Designing a nanobody against a bacterial lipoprotein

A tryptophan sits beside a histidine in a loop of the target, a lipoprotein from Gammaproteobacteria. Together with nearby strands, this pair forms the site where the starting nanobody is modelled. All structures and outcomes here are predicted by computer, and none is measured in a laboratory.

Target sequence: MTLTNTLLRYAAMSILFIGLTACGDQEETQAATADIEVSISTNPHWGTLVFDLQAITDNTVISDVVINRGNCRLPAGTTSELSRNVSLQFGQTYTGYSNNCTVDSVKEIEVTSSAGTFVYTF

Starting nanobody: EVQLVESGGGVVQPGGSLRLSCAASGFTIKGIPMYWYRQAAGIERELIASIGPFDRTKYVDSVKGRFTISRDNSENTMYLQMNSLRAEDTGLYYCASPFFGIRSPGDPYDYWGQGTLVTVSS

Modelled complex:
Amino acid sequence: MTLTNTLLRYAAMSILFIGLTACGDQEETQAATADIEVSISTNPHWGTLVFDLQAITDNTVISDVVINRGNCRLPAGTTSELSRNVSLQFGQTYTGYSNNCTVDSVKEIEVTSSAGTFVYTF
Amino acid sequence: EVQLVESGGGVVQPGGSLRLSCAASGFTIKGIPMYWYRQAAGIERELIASIGPFDRTKYVDSVKGRFTISRDNSENTMYLQMNSLRAEDTGLYYCASPFFGIRSPGDPYDYWGQGTLVTVSS
Repeated sequence: MTLTNTLLRYAAMSILFIGLTACGDQEETQAATADIEVSISTNPHWGTLVFDLQAITDNTVISDVVINRGNCRLPAGTTSELSRNVSLQFGQTYTGYSNNCTVDSVKEIEVTSSAGTFVYTF
Repeated sequence: EVQLVESGGGVVQPGGSLRLSCAASGFTIKGIPMYWYRQAAGIERELIASIGPFDRTKYVDSVKGRFTISRDNSENTMYLQMNSLRAEDTGLYYCASPFFGIRSPGDPYDYWGQGTLVTVSS
């Protein structure tokens, strides 16, 4: 039941897949739909980046935000809060800052949420 | 619950000094913009001093050189040192901070304290 089981698992998978590699590049499947709307704005006094992540579904969880592939840093408090998962209900907004970037400098924001990871371009 | 509580106001003679405090609870003040406003009777509230990212400071001309904004991150408290006080410095002094973190629809975008009264009189 040892090596034979291992071979049987291979053989079973191989036998069950007669003509299988036909499963080619079936793409699309993850009609994943973003659960967050992203907007950016300027702090009117300091000129630095403000970002808003608004939940458009119930029970939305945000676990990470990466701005310009990390070149726009988040305050330590924001990073800590995200690492503990931020829970939002429909219509709630999570507001954060990046003190070393401006709105004009933002090219992309990557948000990891309960619906997956999405990149928003600007 | 987020709160800002001002203290340190009082009656002082022209040329005197006062130190105002703004104790914050429910959030960490390190790295976020914070502001002092003042409101004299019959006048709209005016921004007089600000402390921003990396503890950069700005002042309106009427207080520059006389007032100093600072913060102690370990006490989660912002200060306004007011020297060479003049009669026109009389008013209600407020601290304010933009909200960050989770916000519901209809929530105010900024937090304000209730104010502390400064009276400069002979």

Numbering is sequential along each chain and follows no antibody scheme. Mutated residues always belong to the binder, whose three binding loops are CDR1, CDR2 and CDR3.

Q: Arg56 in CDR2 rests on target Trp46. Arg103 in CDR3 makes a salt bridge to target Asp52 and pairs backbones with target Thr93. What do R56F and R103Y do?

A: The design is far inferior to the start by the score, so the start remains the running best. No reliable bound arrangement emerges. Losing the salt bridge may contribute, but the two mutations cannot be separated.

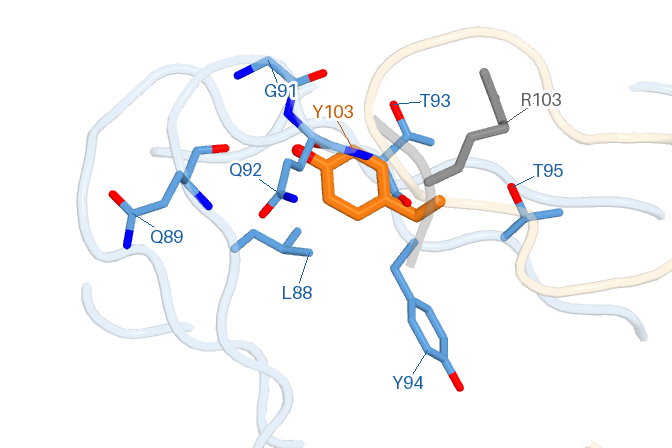
R103Y overlaid on the earlier pose near target Gln92, Thr93 and Thr95, with the old side chain gray, the new one orange and the target blue. Each close-up shows one of several predicted models, with close polar atoms joined by dashes; the description keeps to bonds found in a majority of the models.

Q: Gly31 in CDR1 hydrogen-bonds through its backbone to target Asn99, and Arg56 lies against target Trp46. How do G31D and R56K fare?

A: Predicted affinity increases, and this becomes the running best. Both contacts persist, so they do not explain the gain.

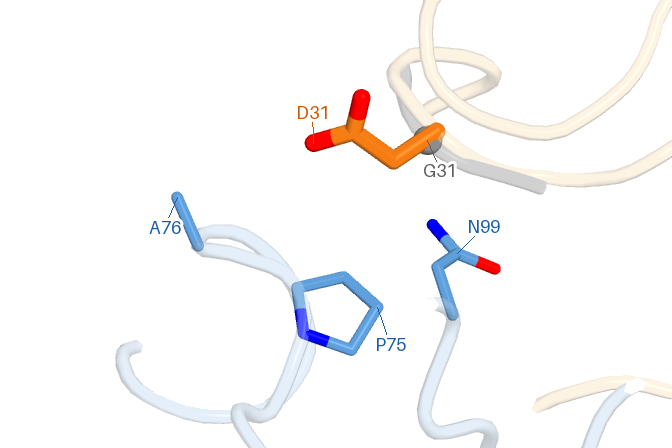
G31D near target Pro75, Ala76 and Asn99, with the old binder overlaid on the new pose.

Q: Phe54 in CDR2 now has no stable target contact, and Tyr109 in CDR3 grazes target Thr4. What follows from F54Y and Y109T?

A: The design is predicted to bind better, and both mutations are carried forward. Tyr54 brushes target Asn100, while Thr109 has no lasting partner. The added hydroxyl at 54 may suit this polar loop, though either mutation could be responsible.

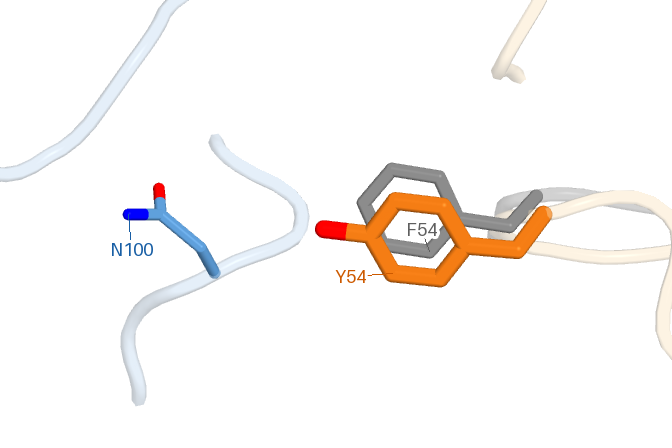
F54Y beside target Asn100.

Q: Ile32 in CDR1 leans on target Tyr97 and also hydrogen-bonds to it through the backbone. What does I32A do?

A: It is predicted to stabilize the complex and joins the running best. The backbone bond survives, although the side-chain packing goes and binder Pro33 leaves target Trp46. Perhaps isoleucine, which branches close to the backbone, restricts how the loop settles.

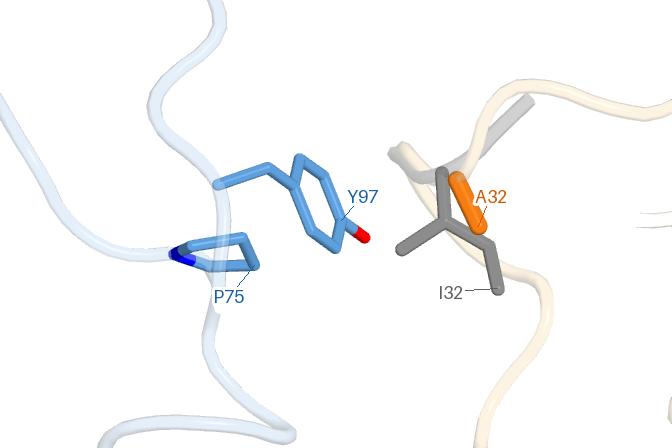
I32A near target Pro75 and Tyr97.

Q: Lys58 in CDR2 hydrogen-bonds to the backbone of target His45 and lies along target Trp46. Arg103 pairs backbones with target Thr93. What about K58S with R103K?

A: Predicted affinity decreases, and neither is kept. Lys103 retains the backbone bond, but Ser58 hardly reaches either partner. Serine is probably too short to replace lysine, though position 103 may share the blame.

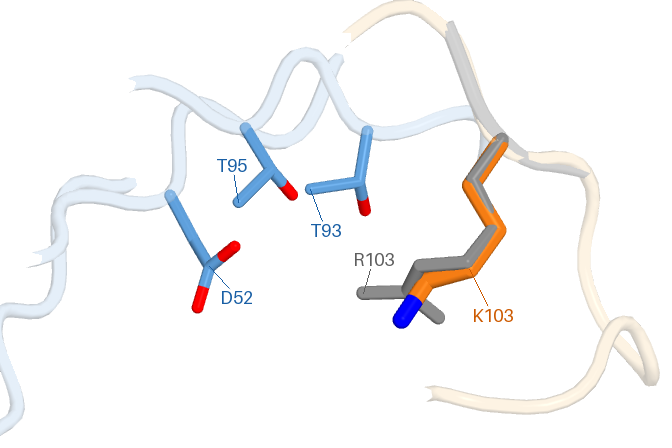
R103K near target Asp52, Thr93 and Thr95.

Q: Tyr35 in CDR1 hydrogen-bonds to target Asn43 and presses on target His45. Phe100 in CDR3 covers target Thr95, Gly96 and Tyr97. How do Y35S and F100Y compare?

A: The design is predicted to bind far worse than the running best. Ser35 loses the bond and only skims the histidine, while Tyr100 keeps just target Tyr97. Binder Tyr37 gains a bond to target His45 and binder Arg103 packs against target Thr93, apparently too little to replace the lost ring contacts.

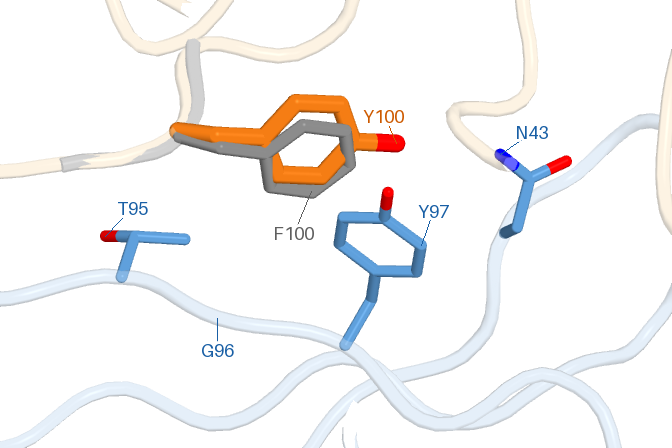
F100Y near target Asn43, Thr95, Gly96 and Tyr97.

Q: Tyr35 engages target Asn43 and His45, while Phe99 in CDR3 just reaches target Thr95. What happens with Y35W and F99D?

A: The pair is predicted to destabilize the complex greatly and is dropped. The binder cannot be placed with confidence. Tryptophan may fit poorly where tyrosine sits, or aspartate may disturb CDR3.

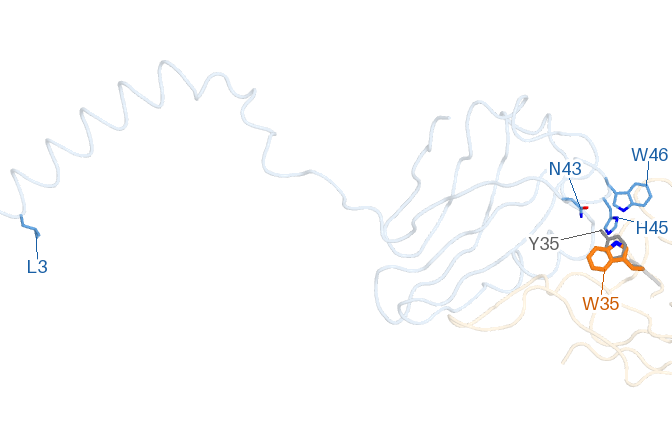
Y35W near target Asn43, His45 and Trp46.

Q: Pro53 in CDR2 nestles against target Trp46 and Asn99, and Lys58 holds target His45 and Trp46. What do P53L and K58I bring?

A: Predicted affinity decreases sharply, so the running best stands. Leu53 loses the tryptophan, Ile58 keeps it but cannot hydrogen-bond to the histidine, and binder Ala32 loses its bond to target Tyr97. New bonds from binder Tyr37 to target His45 and binder Ser50 to target Trp46 seem not to compensate.

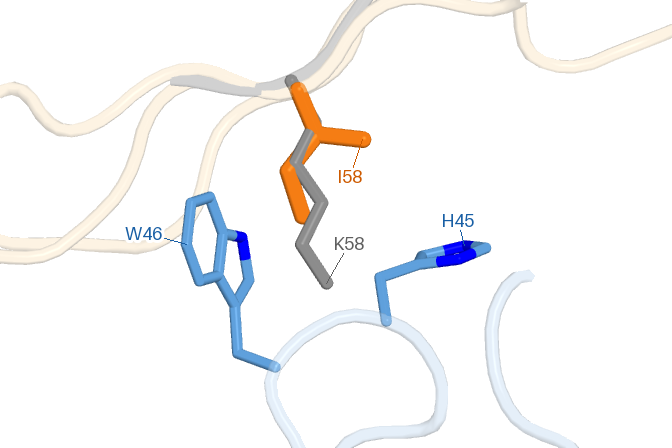
K58I beside target His45 and Trp46.

Q: The backbone of Asp31 bonds to target Asn99. What is the effect of D31F?

A: The design is far inferior by the score and is set aside. The backbone bond switches to target Tyr97, suggesting that the bulky ring shifts CDR1.

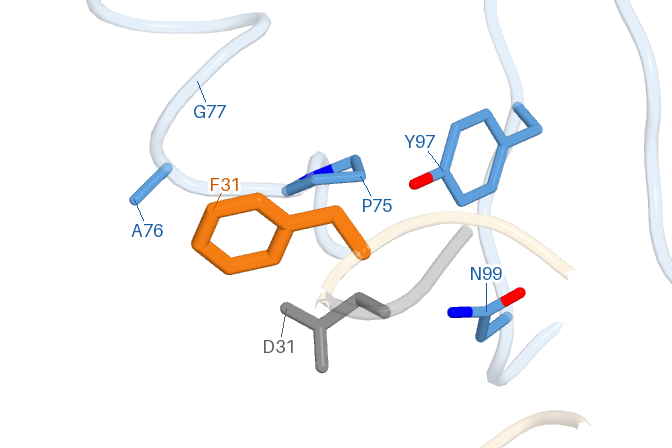
D31F near target Pro75, Tyr97 and Asn99.

Q: Lys30 in CDR1 lightly touches target Tyr97, to which the Ala32 backbone bonds. How do K30R and A32R fare?

A: Predicted affinity is about the same, and the running best stays. Arg30 remains marginal, while Arg32 trades the backbone bond for packing on that tyrosine. The effects may cancel, and position 32 apparently need not be small.

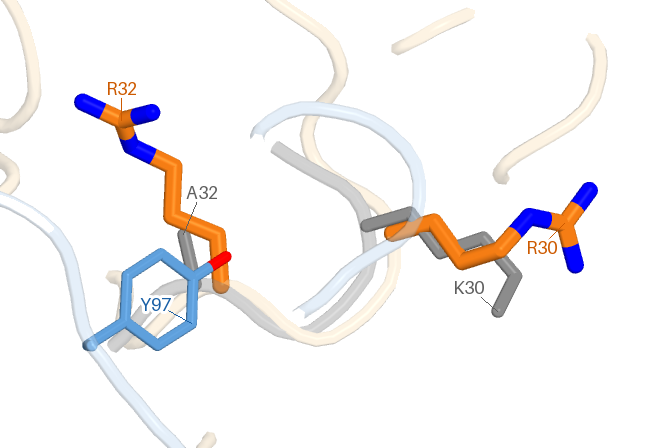
A32R and K30R beside target Tyr97.

Q: Phe100 spans target Thr95 to Tyr97, and Arg103 pairs with target Thr93. What comes of F100I and R103Y?

A: The design is predicted to bind much worse and is discarded. Ile100 reaches only target Tyr97. Tyr103 keeps its backbone bond and adds packing on target Thr93, and binder Phe99 settles on target Thr95. A flat ring at 100 plausibly covers the strand better, though losing Arg103 may matter too.

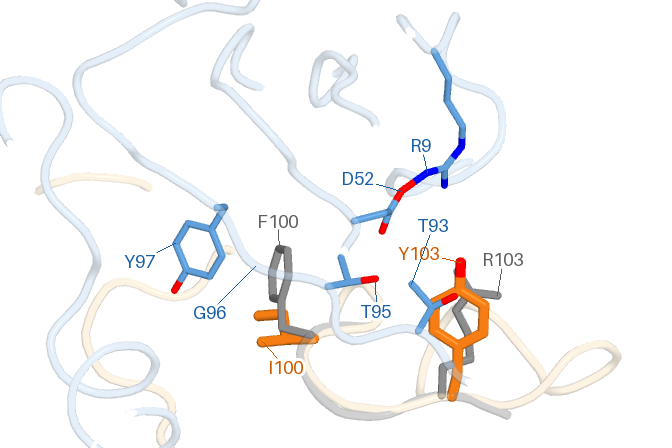
R103Y and F100I near target Asp52, Thr93, Thr95, Gly96 and Tyr97.

Q: Ser104 in CDR3 hydrogen-bonds to target Gln92. What does S104H change?

A: It is predicted to destabilize the complex and is not kept. His104 retains the bond and adds packing on the same glutamine, so the contacts leave the loss unexplained.

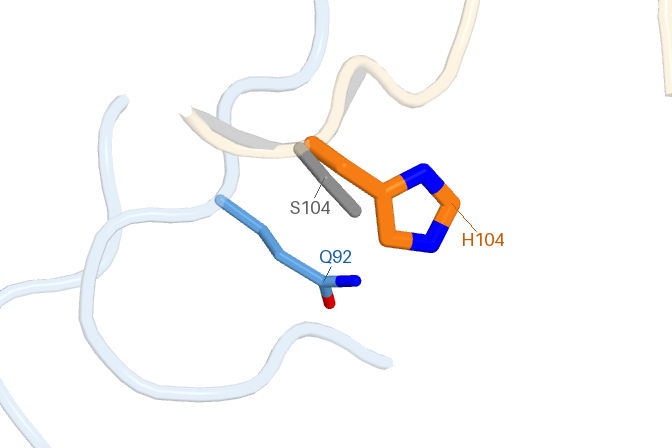
S104H beside target Gln92.

Q: Lys58 bonds to the backbone of target His45 and flanks target Trp46. What does K58F do alone?

A: Predicted affinity decreases, so lysine stays. Phe58 loses the bond and scarcely meets the tryptophan. This spot seems to suit a flexible chain ending in a hydrogen-bond donor.

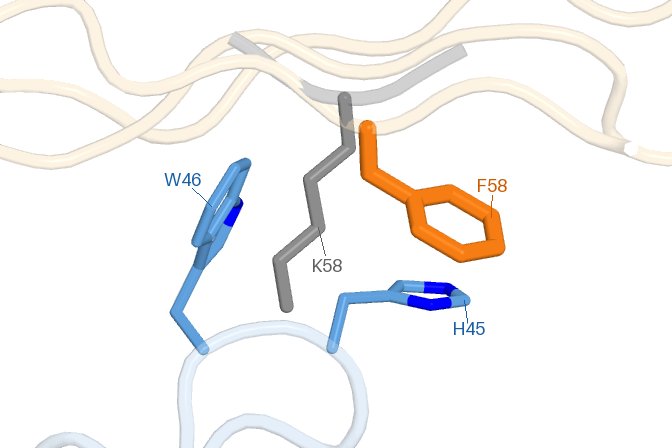
K58F beside target His45 and Trp46.

Q: Ser97 in CDR3 has no consistent target partner, and Arg103 pairs with target Thr93. What about S97R with R103H?

A: The design is inferior by the score and is dropped. Arg97 finds no partner either. His103 keeps the pairing, packs against target Thr93 and bonds to target Thr95, but binder Ala32 loses its bond to target Tyr97. A shift in the loops or reduced charge at 103 could be the cause.

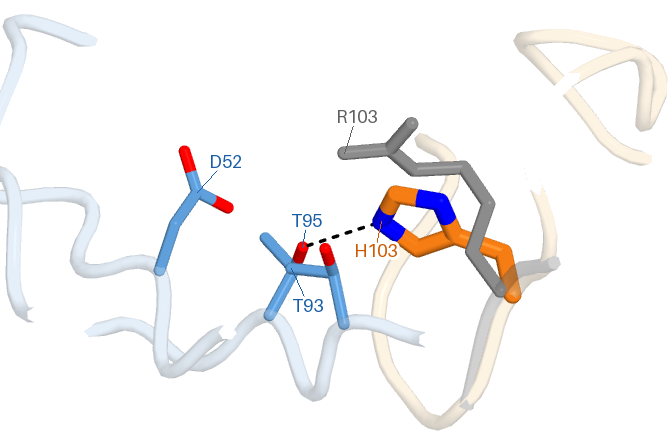
R103H near target Asp52, Thr93 and Thr95.

Q: Asp31 meets target Asn99 through its backbone. What happens when D31G restores the starting residue?

A: The design is predicted to bind about equally well, and Asp31 is retained. Glycine makes the same bond. The aspartate side chain thus seems dispensable, hinting that R56K supplies the earlier gain.

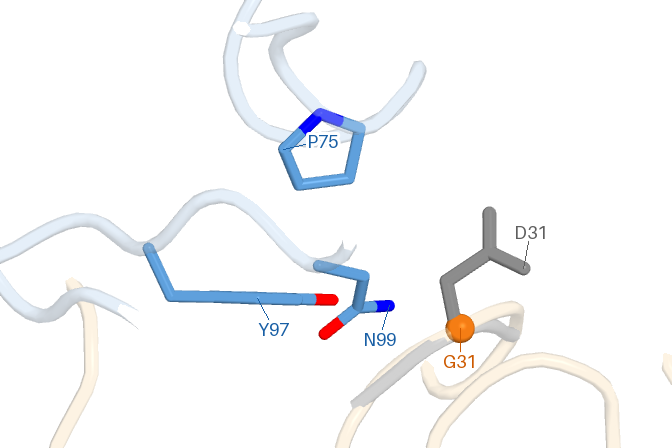
D31G near target Pro75, Tyr97 and Asn99.

Q: Ile102 in CDR3 sits on target Val86 and Leu88. How does I102L fare?

A: It is about level by the score, and isoleucine stays. Leu102 contacts target Leu88 and Gln92, and binder Asp110 picks up target Thr2. This hydrophobic patch appears to accept either isomer.

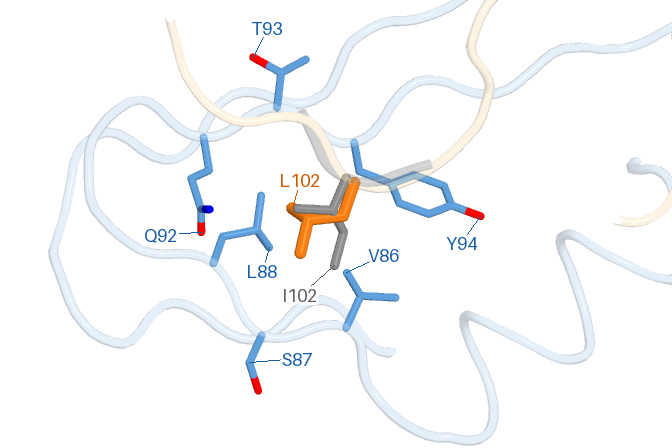
I102L near target Val86, Leu88 and Gln92.

Q: Ser50 in CDR2 abuts target Trp46, and Ile102 covers target Val86 and Leu88. What do S50N and I102A do?

A: Predicted affinity decreases greatly, and neither is adopted. No dependable pose is found. Alanine may leave the hydrophobic patch uncovered, or asparagine may crowd the tryptophan.

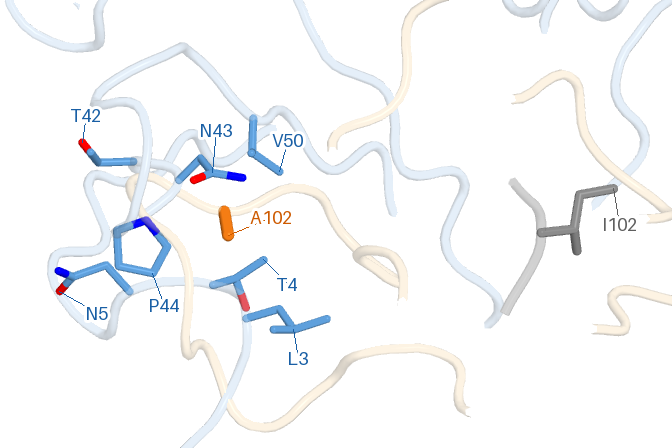
I102A overlaid on the earlier pose, with target Thr42, Asn43, Pro44 and Val50 among the residues drawn.

The best design overall carries G31D, I32A, F54Y, R56K and Y109T, and is predicted to bind far better than the start.

Final sequence: EVQLVESGGGVVQPGGSLRLSCAASGFTIKDAPMYWYRQAAGIERELIASIGPYDKTKYVDSVKGRFTISRDNSENTMYLQMNSLRAEDTGLYYCASPFFGIRSPGDPTDYWGQGTLVTVSS

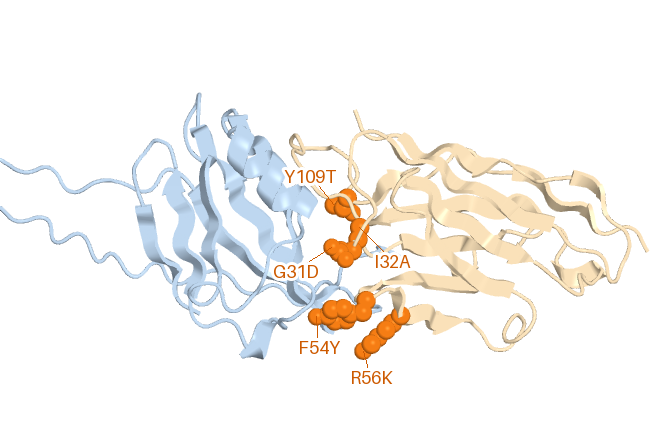
The final complex, with the target pale blue, the binder pale orange and the side chains that differ from the start as orange spheres.

What does this target want? Around target His45 and Trp46, the predictions favor keeping binder Tyr35, Ser50, Pro53, Lys56 and Lys58. Tyr35 offers a ring to the histidine and a hydrogen bond to target Asn43. The other four surround the tryptophan, with Lys58 also bonding to the histidine's backbone.

Along the target's strands, they favor a flat ring at binder position 100, a sizeable aliphatic side chain at 102 and a small polar one at 104. Binder Gly101 and Arg103 pair backbones with target Thr95 and Thr93, and every design that replaces this arginine is inferior by the score, though always alongside another mutation. Binder positions 31 and 32 hold target Asn99 and Tyr97 through backbone bonds, with aspartate or glycine suiting 31 and alanine preferred over isoleucine at 32. In the final model, binder Tyr54 adds a hydrogen bond to target Arg73.

On the binder, the predictions argue most directly against phenylalanine at 31 or 58 and histidine at 104. Paired mutations suggest, less certainly, that one should also avoid replacing Tyr35, Ser50, Pro53 or Phe100, or shrinking Ile102.